# Side-chain substitutions in a minibinder against a DUF6188 protein

The target was a DUF6188 family protein from Variovorax, or possibly one domain of it.

Target sequence: MVSVPTEPVSQVVFVHDYFQVVFHGDCFSFYGPVEVRNDDRELTQGRPGFCDALVELIGERATSVVVGDDGELTIAFSSGAGLRARPGPPDVGPEAWLFNGPSRQIVGSACC

Its site consisted of strands and adjoining loops. It offered aromatic and aliphatic surface (Y18, Y31, L98, I106), charged groups (D17, E95, R104), the prolines P90 and P94, and a run of small residues from G108 to C112.

The starting binder had 82 residues: SNAFVKNVFSNPSLGIDILLFAREAEDEKGRRVMYMSLIVVGKDLPTEEARRMAREAVEIARRIARERGAEPKIRVRYVPLI

Here is the predicted structure of the unmutated complex.
Amino acid sequence: MVSVPTEPVSQVVFVHDYFQVVFHGDCFSFYGPVEVRNDDRELTQGRPGFCDALVELIGERATSVVVGDDGELTIAFSSGAGLRARPGPPDVGPEAWLFNGPSRQIVGSACC
Amino acid sequence: SNAFVKNVFSNPSLGIDILLFAREAEDEKGRRVMYMSLIVVGKDLPTEEARRMAREAVEIARRIARERGAEPKIRVRYVPLI
């Protein structure tokens, strides 16, 4: 079970081959494919505007975090924005996403 | 399922956890392979302690793959917490 962060997004961290969305003390790391929805845009990782859409989440509050049976992670924000991490195709690494939450909660999902 | 996640090493005193992400597959010759990423989570990584824990976790991952009859393909990631 992934706890819904109680603080707004404080930062987005881009690393060489993954990125993180940080809610002060809670952190989501995304290694596999991600889609972000903001206003009239739905953008997939690697497409123009994706990183800008992630930056626009700074200051947003999560209203829900859902983990599907297939390991898909969906985060909804109070503004109506959304973030979705899907299991990746077989040619990427096995890690899809990881959550580090309160009280040393650690939850992750692998790509099929 | 051909994929799983397991916490294979936890050290609360050092604030380090190591997660194994794994997916079973076959190579082009039909041989069983297990693609494995060990993700080391903690503050101020990497540290010498984290490297030692990672080396031990690699041996755990190798054992897991061999018990399933698969050739391990292992990588290690250090993911510092902010």
């Amino acid at each position: 079970m992934v706890s819904v962060p109680t603080e707004p997004v404080s930062q987005v961290v881009f690393v060489h081959d993954y990125f993180q969305v940080v809610f002060h003390g809670d952190c989501f790391s995304f290694y596999g494919p991600v889609e972000v929805r903001n206003d009239d845009r739905e953008l997939t990782q690697g497409r123009p505007g994706f990183c800008d859409a992630l930056v626009e989440l700074i200051g947003e509050r999560a209203t829900s975090v859902v983990v599907g049976d297939d390991g898909e992670l969906t985060i909804a924000f109070s503004s109506g924005a959304g973030l979705r991490a899907r299991p990746g195709p077989p040619d990427v690494g096995p890690e899809a996403w990881l959550f580090n939450g309160p009280s040393r909660q650690i939850v992750g999902s692998a790509c099929c | 399922s051909n994929a799983f996640v397991k916490n294979v090493f936890s050290n609360p005193s050092l604030g380090i956890d190591i997660l194994l992400f794994a997916r079973e597959a076959e190579d082009e010759k039909g041989r069983r392979v297990m693609y494995m990423s060990l993700i080391v989570v903690g503050k101020d990584l990497p540290t010498e302690e984290a490297r030692r824990m990672a080396r031990e976790a690699v041996e755990i991952a190798r054992r897991i793959a061999r018990e399933r009859g698969a050739e391990p393909k292992i990588r290690v990631r250090y993911v510092p917490l902010i």

All structures and binding effects described here were computed, not measured. Each trial altered the best design so far, called the parent, and was judged against it. Substitutions always refer to the binder.

## Trial 1: R23S and I82V

Predicted binding improved after R23S and I82V. On the binder's second strand, R23 had hydrogen-bonded to the target backbone at P90 and V92 and lain against P90 and C112. The much shorter serine rested on target P94 instead. The binder's terminal residue, now valine, moved from target Q11 to V22.

A flexible arginine pays in mobility and hydration for its hydrogen bonds, so these may have been worth little, although neither substitution was tested alone. Both were carried forward.

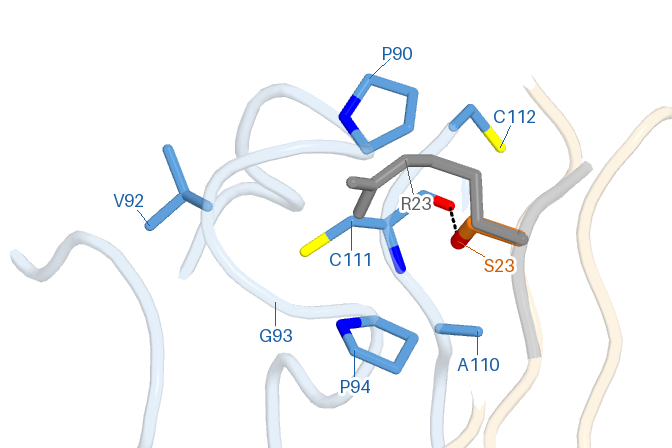
R23S near target P90, V92, P94 and C112, with the old side chain gray, the new one orange and target residues blue. Throughout, dashed lines are the polar contacts of just the one model drawn; a bond that most other predictions lack is treated as absent in the text.

## Trial 2: S23V

When S23V was examined, modelled binding was essentially unaffected. Valine kept serine's contact with target P94 and added P90, while binder L81 met target C27 and binder V82 met target Q11. Proline rings are reasonable partners for valine, but the extra nonpolar contact brought no evident benefit, and serine stayed.

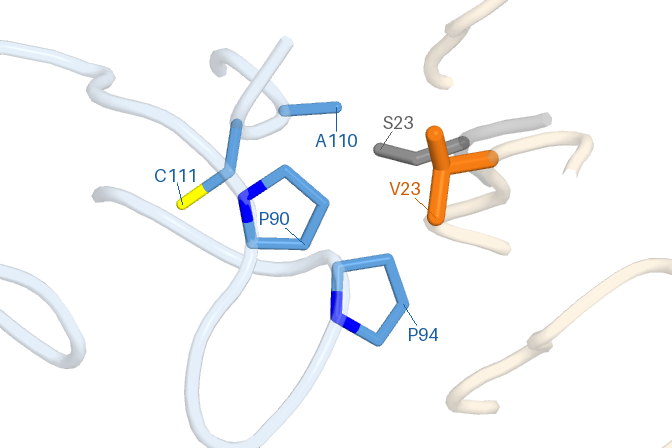
S23V with target P90, P94, A110 and C111.

## Trial 3: L19I

With L19I, predicted binding went up. Leucine at this second-strand position had lain against target I106, whereas isoleucine reached both I106 and L98. Nearby, binder F21 gained contact with target W97. The two side chains are isomers, so shape probably made the difference: branching at the β-carbon suits a strand and may have fitted this hydrophobic patch more closely. The variant became the parent.

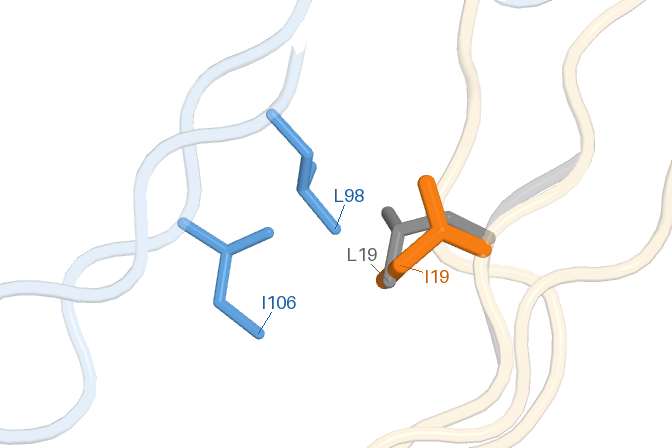
L19I beside target L98 and I106.

## Trial 4: A3G, F4K and L81Y

For A3G, F4K and L81Y, the direction of computed binding was steeply downward. In the parent, first-strand A3 had rested on target A110 and C112, binder F4 had grazed target A110, and the binder's loop residue L81 had covered target C27 and N100. The variant could not be placed reliably, so its contacts were unknown. Glycine may have loosened the strand, or tyrosine may have fitted poorly. The parent was retained.

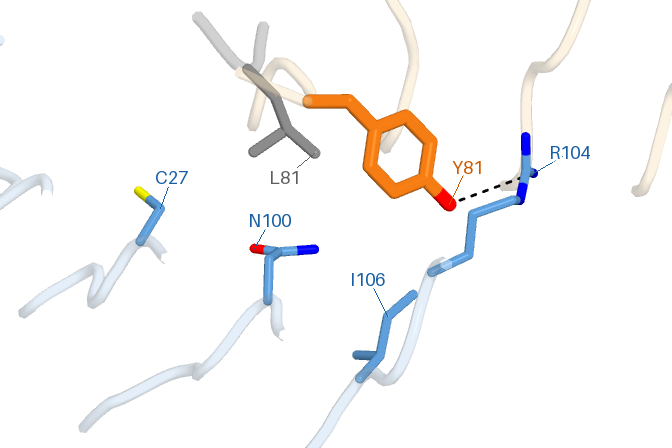
L81Y with target C27, N100, R104 and I106.

## Trial 5: F4I, S37I and V79N

Under F4I, S37I and V79N, predicted binding was far worse, and none was kept. Binder position 4 remained marginal. On the third strand, isoleucine touched target P94 and E95 but could not replace serine's hydrogen bond to E95. On the fourth, asparagine formed hydrogen bonds to target Y18, S29 and Y31, giving up valine's packing against Y31. Binder A3 also left target C112, and binder Y35 left target P94.

Putting hydrocarbon against a carboxylate was one plausible cost. Whatever the cause, the new hydrogen bonds did not offset it.

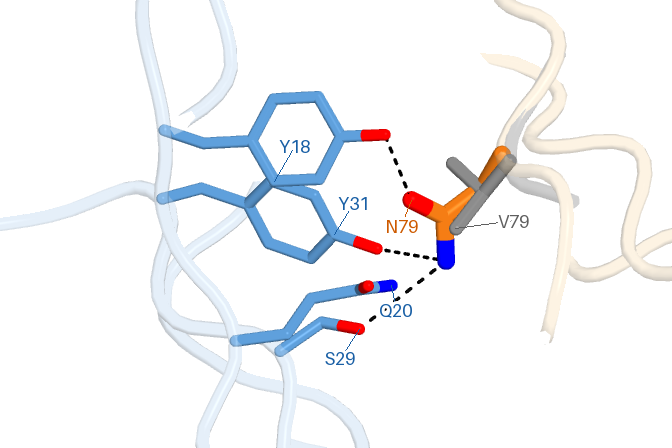
V79N among target Y18, Q20, S29 and Y31.

## Trial 6: A25R and V79Q

Modelled binding remained comparable after A25R and V79Q. Arginine reached target P90 from a second-strand position that had lacked a steady partner. Glutamine preserved valine's packing against target Y18 and hydrogen-bonded to S29 and Y31, while binder V82 lost target V22. A polar residue thus seemed tolerable at binder position 79, perhaps because the target's hydroxyl groups could satisfy it. The parent stood.

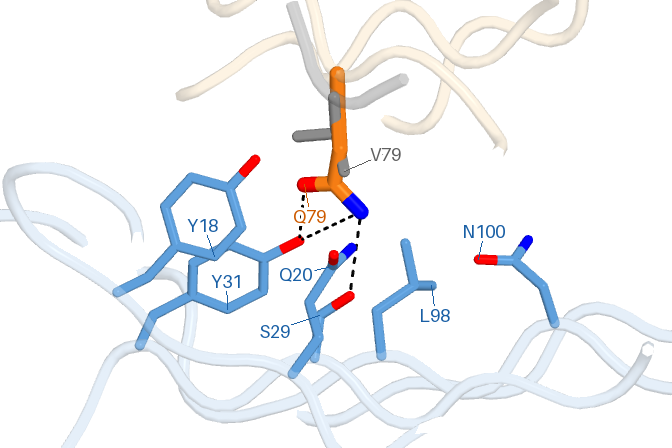
V79Q with target Y18, Q20, S29 and Y31.

## Trial 7: E24L and V41L

Here E24L and V41L were examined, and predicted binding was diminished. Binder position 24 had no lasting target contact in either form. Third-strand V41 had only brushed target L98 and N100, and leucine settled against L98. However, binder I19 lost that same partner, and binder L81 lost target N100. The larger side chain may have displaced existing packing instead of adding to it. The pair was discarded.

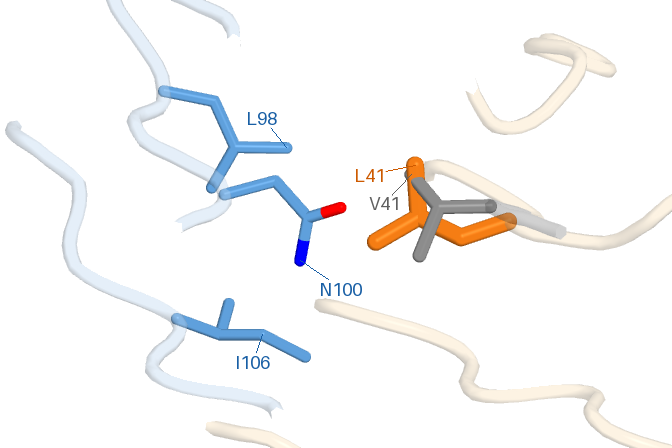
V41L near target L98, N100 and I106.

## Trial 8: V79G and P80E

With V79G and P80E, computed binding went down sharply, and the parent was kept. Glycine scarcely reached target Y18 and Y31, against which valine had packed. Binder E80 made backbone hydrogen bonds with target Y18 and Q20, which proline had only skimmed, while binder S10 lost its hydrogen bond to target R104. Uncovering the tyrosines was a likely penalty, though both substitutions could also have made the fourth strand more flexible.

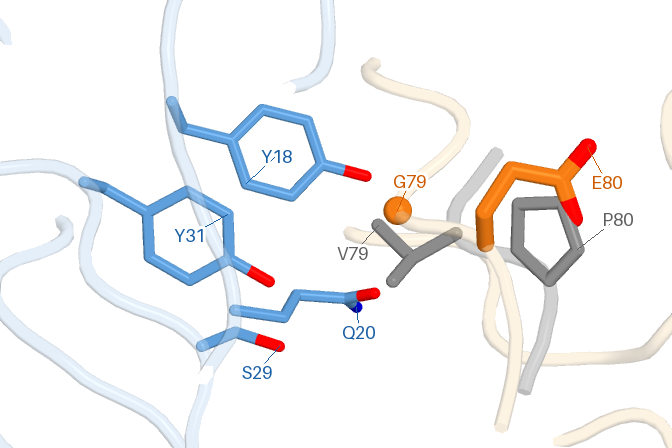
V79G and P80E with target Y18, Q20, S29 and Y31.

## Trial 9: F4Y, I39Y and P80F

The binding prediction for F4Y, I39Y and P80F pointed strongly downward. The parent's third-strand I39 had lain against target E95, while its F4 and P80 had made only glancing contacts. No dependable pose emerged for the variant. Aromatic rings at binder positions 39 and 80 may have crowded the interface, but there were no contacts to confirm this. None of the substitutions was adopted.

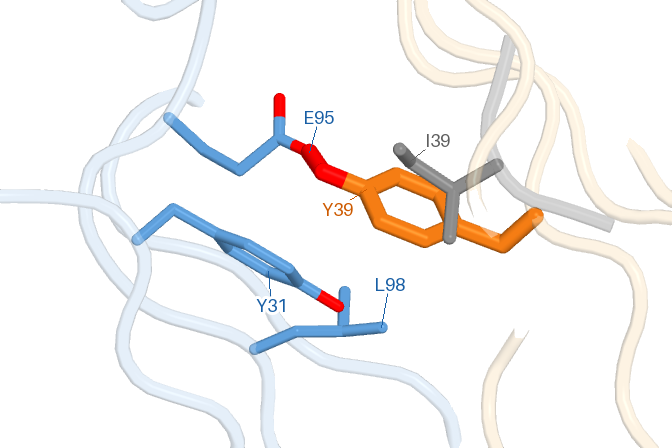
I39Y with target Y31, E95 and L98.

## Trial 10: A25R

Under A25R alone, predicted binding was about the same. Where alanine had made no steady contact, arginine lay along target P90 and hydrogen-bonded to its backbone. The cost of ordering and partly dehydrating a long, charged side chain may have cancelled the gain. The parent was left as it was.

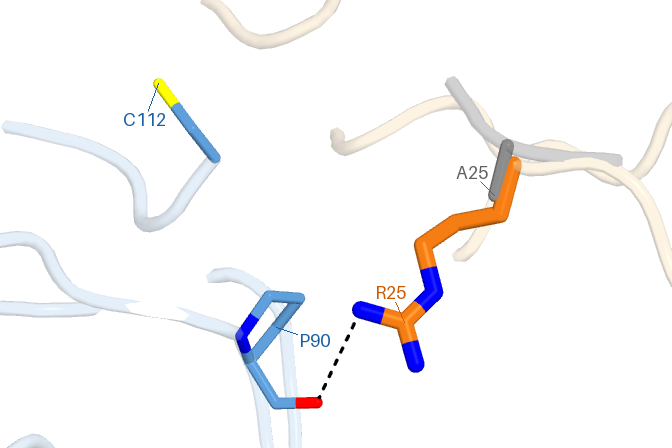
A25R beside target P90 and C112.

## Trial 11: I39V

Computed binding remained comparable after I39V. Shorter by a carbon, valine gave up the packing against target E95 and only grazed Y31 and L98. Binder F21 also lost target G108, and binder Y35 lost target P94. These contacts appeared dispensable, suggesting some slack around binder position 39. With nothing gained, isoleucine stayed.

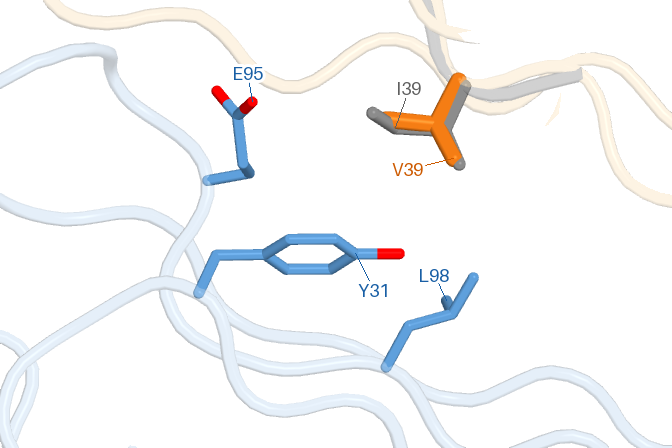
I39V near target Y31, E95 and L98.

## Trial 12: K6L and A25R

When K6L was examined together with A25R, modelled binding was largely unaffected. Neither lysine nor leucine at this first-strand position engaged the target steadily. Arginine again met target P90 through packing and a hydrogen bond to its backbone, while binder V5 lost target G108. The resemblance to A25R alone suggested that K6L mattered little, and the parent was unchanged.

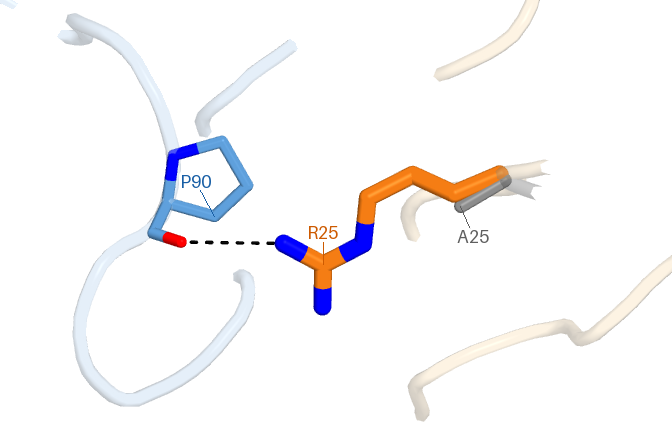
A25R with target P90.

## Trial 13: F4W, A22M and V79G

With F4W, A22M and V79G, predicted binding fell far below the parent's. Despite their size, tryptophan and methionine stayed at the fringe of the interface. Glycine again surrendered the packing against target Y18 and Y31. Binder L81 and V82 lost target N100 and V22, respectively, and binder S23 lost a hydrogen bond to the backbone of target C111.

The variant was dropped. Its similarity to trial 8 strengthened the case against V79G, although neither trial isolated that substitution.

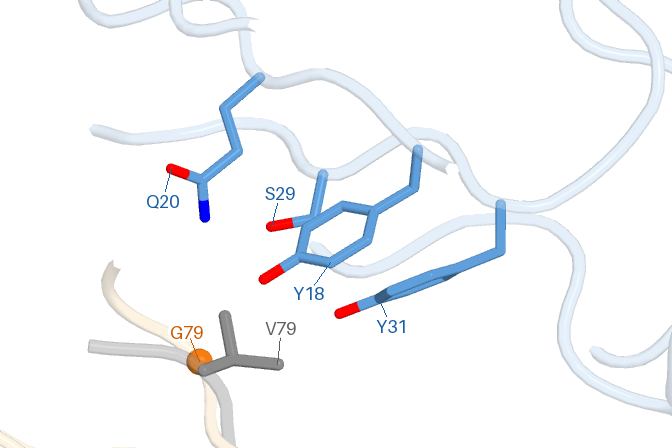
V79G among target Y18, Q20, S29 and Y31.

## Trial 14: Y35L and S37Y

For Y35L and S37Y, the direction of expected binding was sharply downward. Both original third-strand residues had rested on target P94, and the serine had also hydrogen-bonded to target E95. The variant's placement was too uncertain to reveal new contacts. Tyrosine retains a hydroxyl but carries it much farther from the backbone, so it may not have fitted serine's space. Neither substitution was kept.

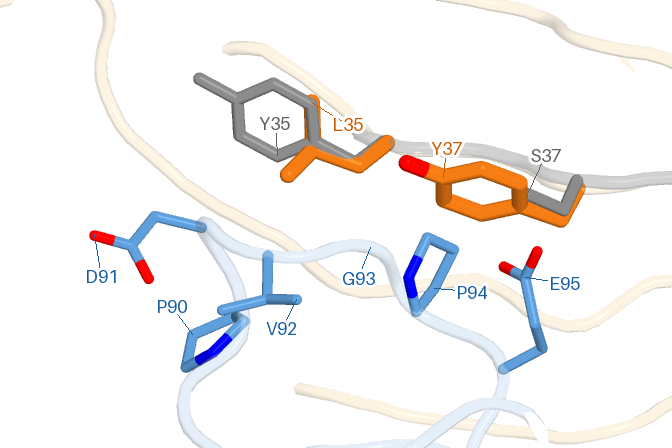
S37Y and Y35L, with the variant laid onto the parent's pose, beside target P90 through E95.

## Trial 15: V5R, I16M and A22K

Under V5R, I16M and A22K, computed binding was much worse, and the parent remained. Binder V5 had lain across target G108, S109 and A110, whereas arginine merely brushed I106. Binder positions 16 and 22 stayed peripheral. The binder gained contacts with target P90, D91 and V92 but lost others with R104, C111 and C112, suggesting a shifted pose. The target's small residues probably presented a shallow surface better suited to compact valine than to a long cation.

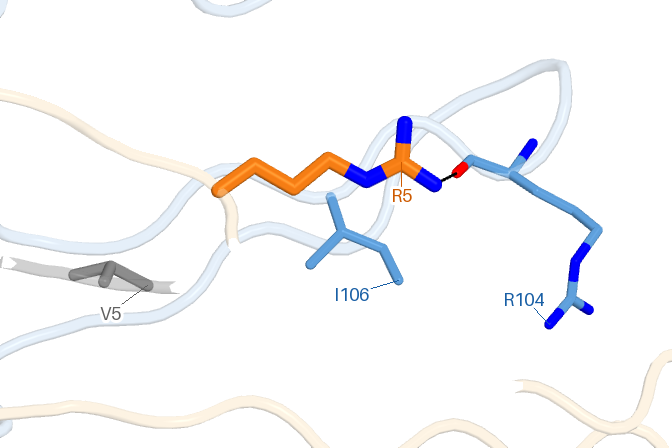
V5R near target R104 and I106, with the parent laid onto the variant's pose.

## Trial 16: F9G, I19M and A25R

Predicted binding improved after F9G, I19M and A25R, and all three were carried forward. Methionine kept isoleucine's partners, target L98 and I106, and its flexible chain may have conformed to them better. Arginine again lay on target P90 but now hydrogen-bonded to the backbone of C112. Binder position 9 had no steady target contact before or after, and binder Y35 lost target P94.

A25R had been neutral alone, which pointed to the other substitutions or to the combination. The contacts did not settle the matter.

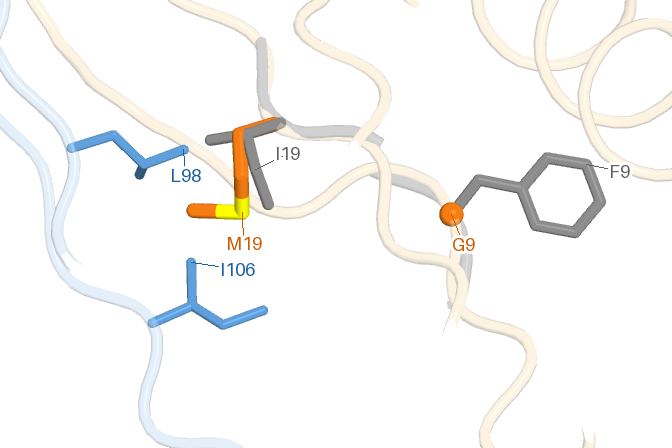
I19M and F9G, shown with target L98 and I106.

## Trial 17: F4M and L81K

Here F4M and L81K were examined, and modelled binding was diminished. Methionine, like phenylalanine, hardly reached target A110. Lysine abandoned leucine's contacts with target C27 and N100, plausibly because its charge favored water. Binder A3, M19 and F21 also lost target C112, L98 and W97, respectively, so the disturbance extended beyond the loop. The pair was not retained.

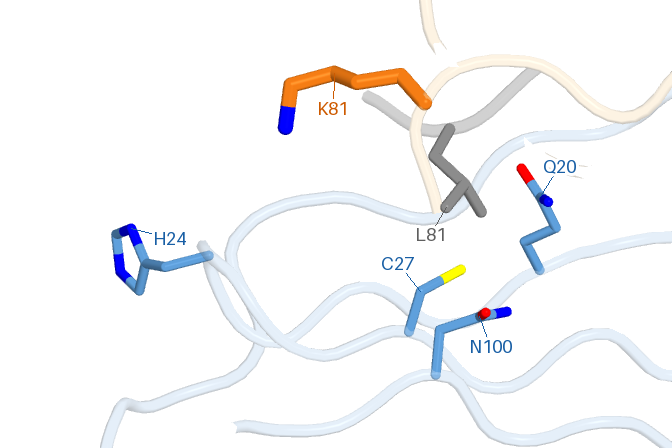
L81K with target Q20, H24, C27 and N100.

## Trial 18: A22D and Y78F

With A22D and Y78F, predicted binding dropped steeply, and both were set aside. Aspartate, like alanine, only skimmed target P94 and A110, and phenylalanine lost tyrosine's faint contact with target Y18. These local changes explained little. Elsewhere, binder A3, V5 and M19 lost target C112, A110 and L98, respectively. Aspartate is a poor strand former and may have disturbed the sheet presenting those residues, though Y78F could not be excluded.

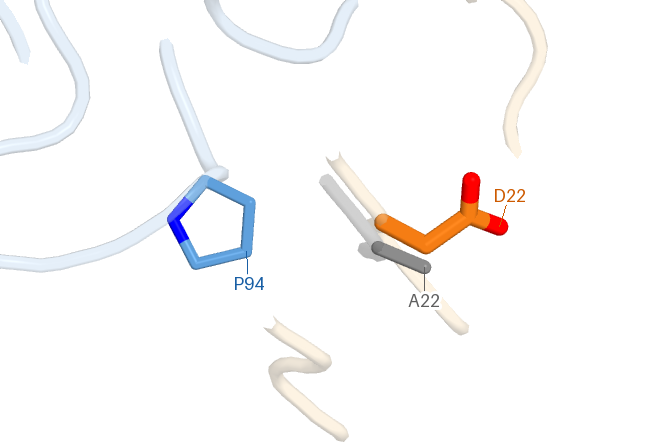
A22D beside target P94.

## The final design and the target's preferences

The best design came from trial 16 and carried F9G, L19M, R23S, A25R and I82V relative to the start. It was predicted to bind far better than the starting binder, with a confidently modelled interface.

Final sequence: SNAFVKNVGSNPSLGIDIMLFASEREDEKGRRVMYMSLIVVGKDLPTEEARRMAREAVEIARRIARERGAEPKIRVRYVPLV

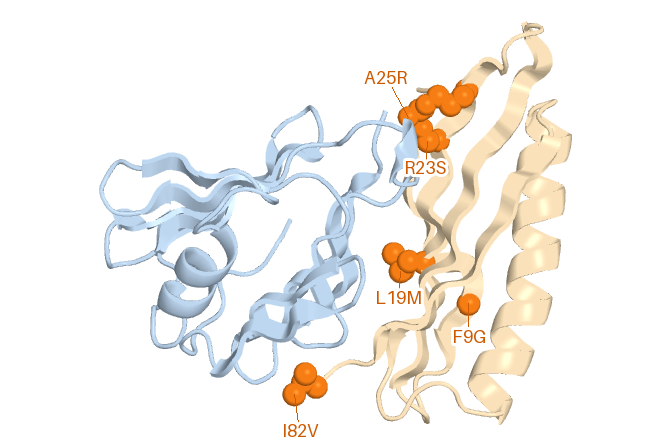
The final complex, with the target pale blue, the binder pale orange and side chains that differ from the start as orange spheres.

The predictions favored a hydrophobic face matched to the target's shape. Compact binder residues at positions 3 and 5 covered the target's G108 to C112 stretch. Isoleucine or methionine at binder position 19 spanned target L98 and I106, and leucine at binder position 81 met target C27 and N100. Binder position 79 appeared to need a side chain against the target's tyrosines, with valine or glutamine serving. Binder F21 lay broadly across the site, including target P94, W97 and L98, but was never varied.

Among polar contacts, the favored designs kept binder S37 hydrogen-bonded to target E95. Salt bridges joined binder R75 and R77 to target E95, binder R77 to target D17, and binder D17 to target R104, although their importance went untested. A small residue sufficed at binder position 23, and either isoleucine or valine at 39.

The predictions disfavored binders with charge at positions 5, 22 or 81, glycine at 3 or 79, or added bulk at 37, 39 or 41, though each warning came from combined substitutions. Overall, they favored preserving close packing across the site, since new hydrogen bonds did not rescue variants that had lost it.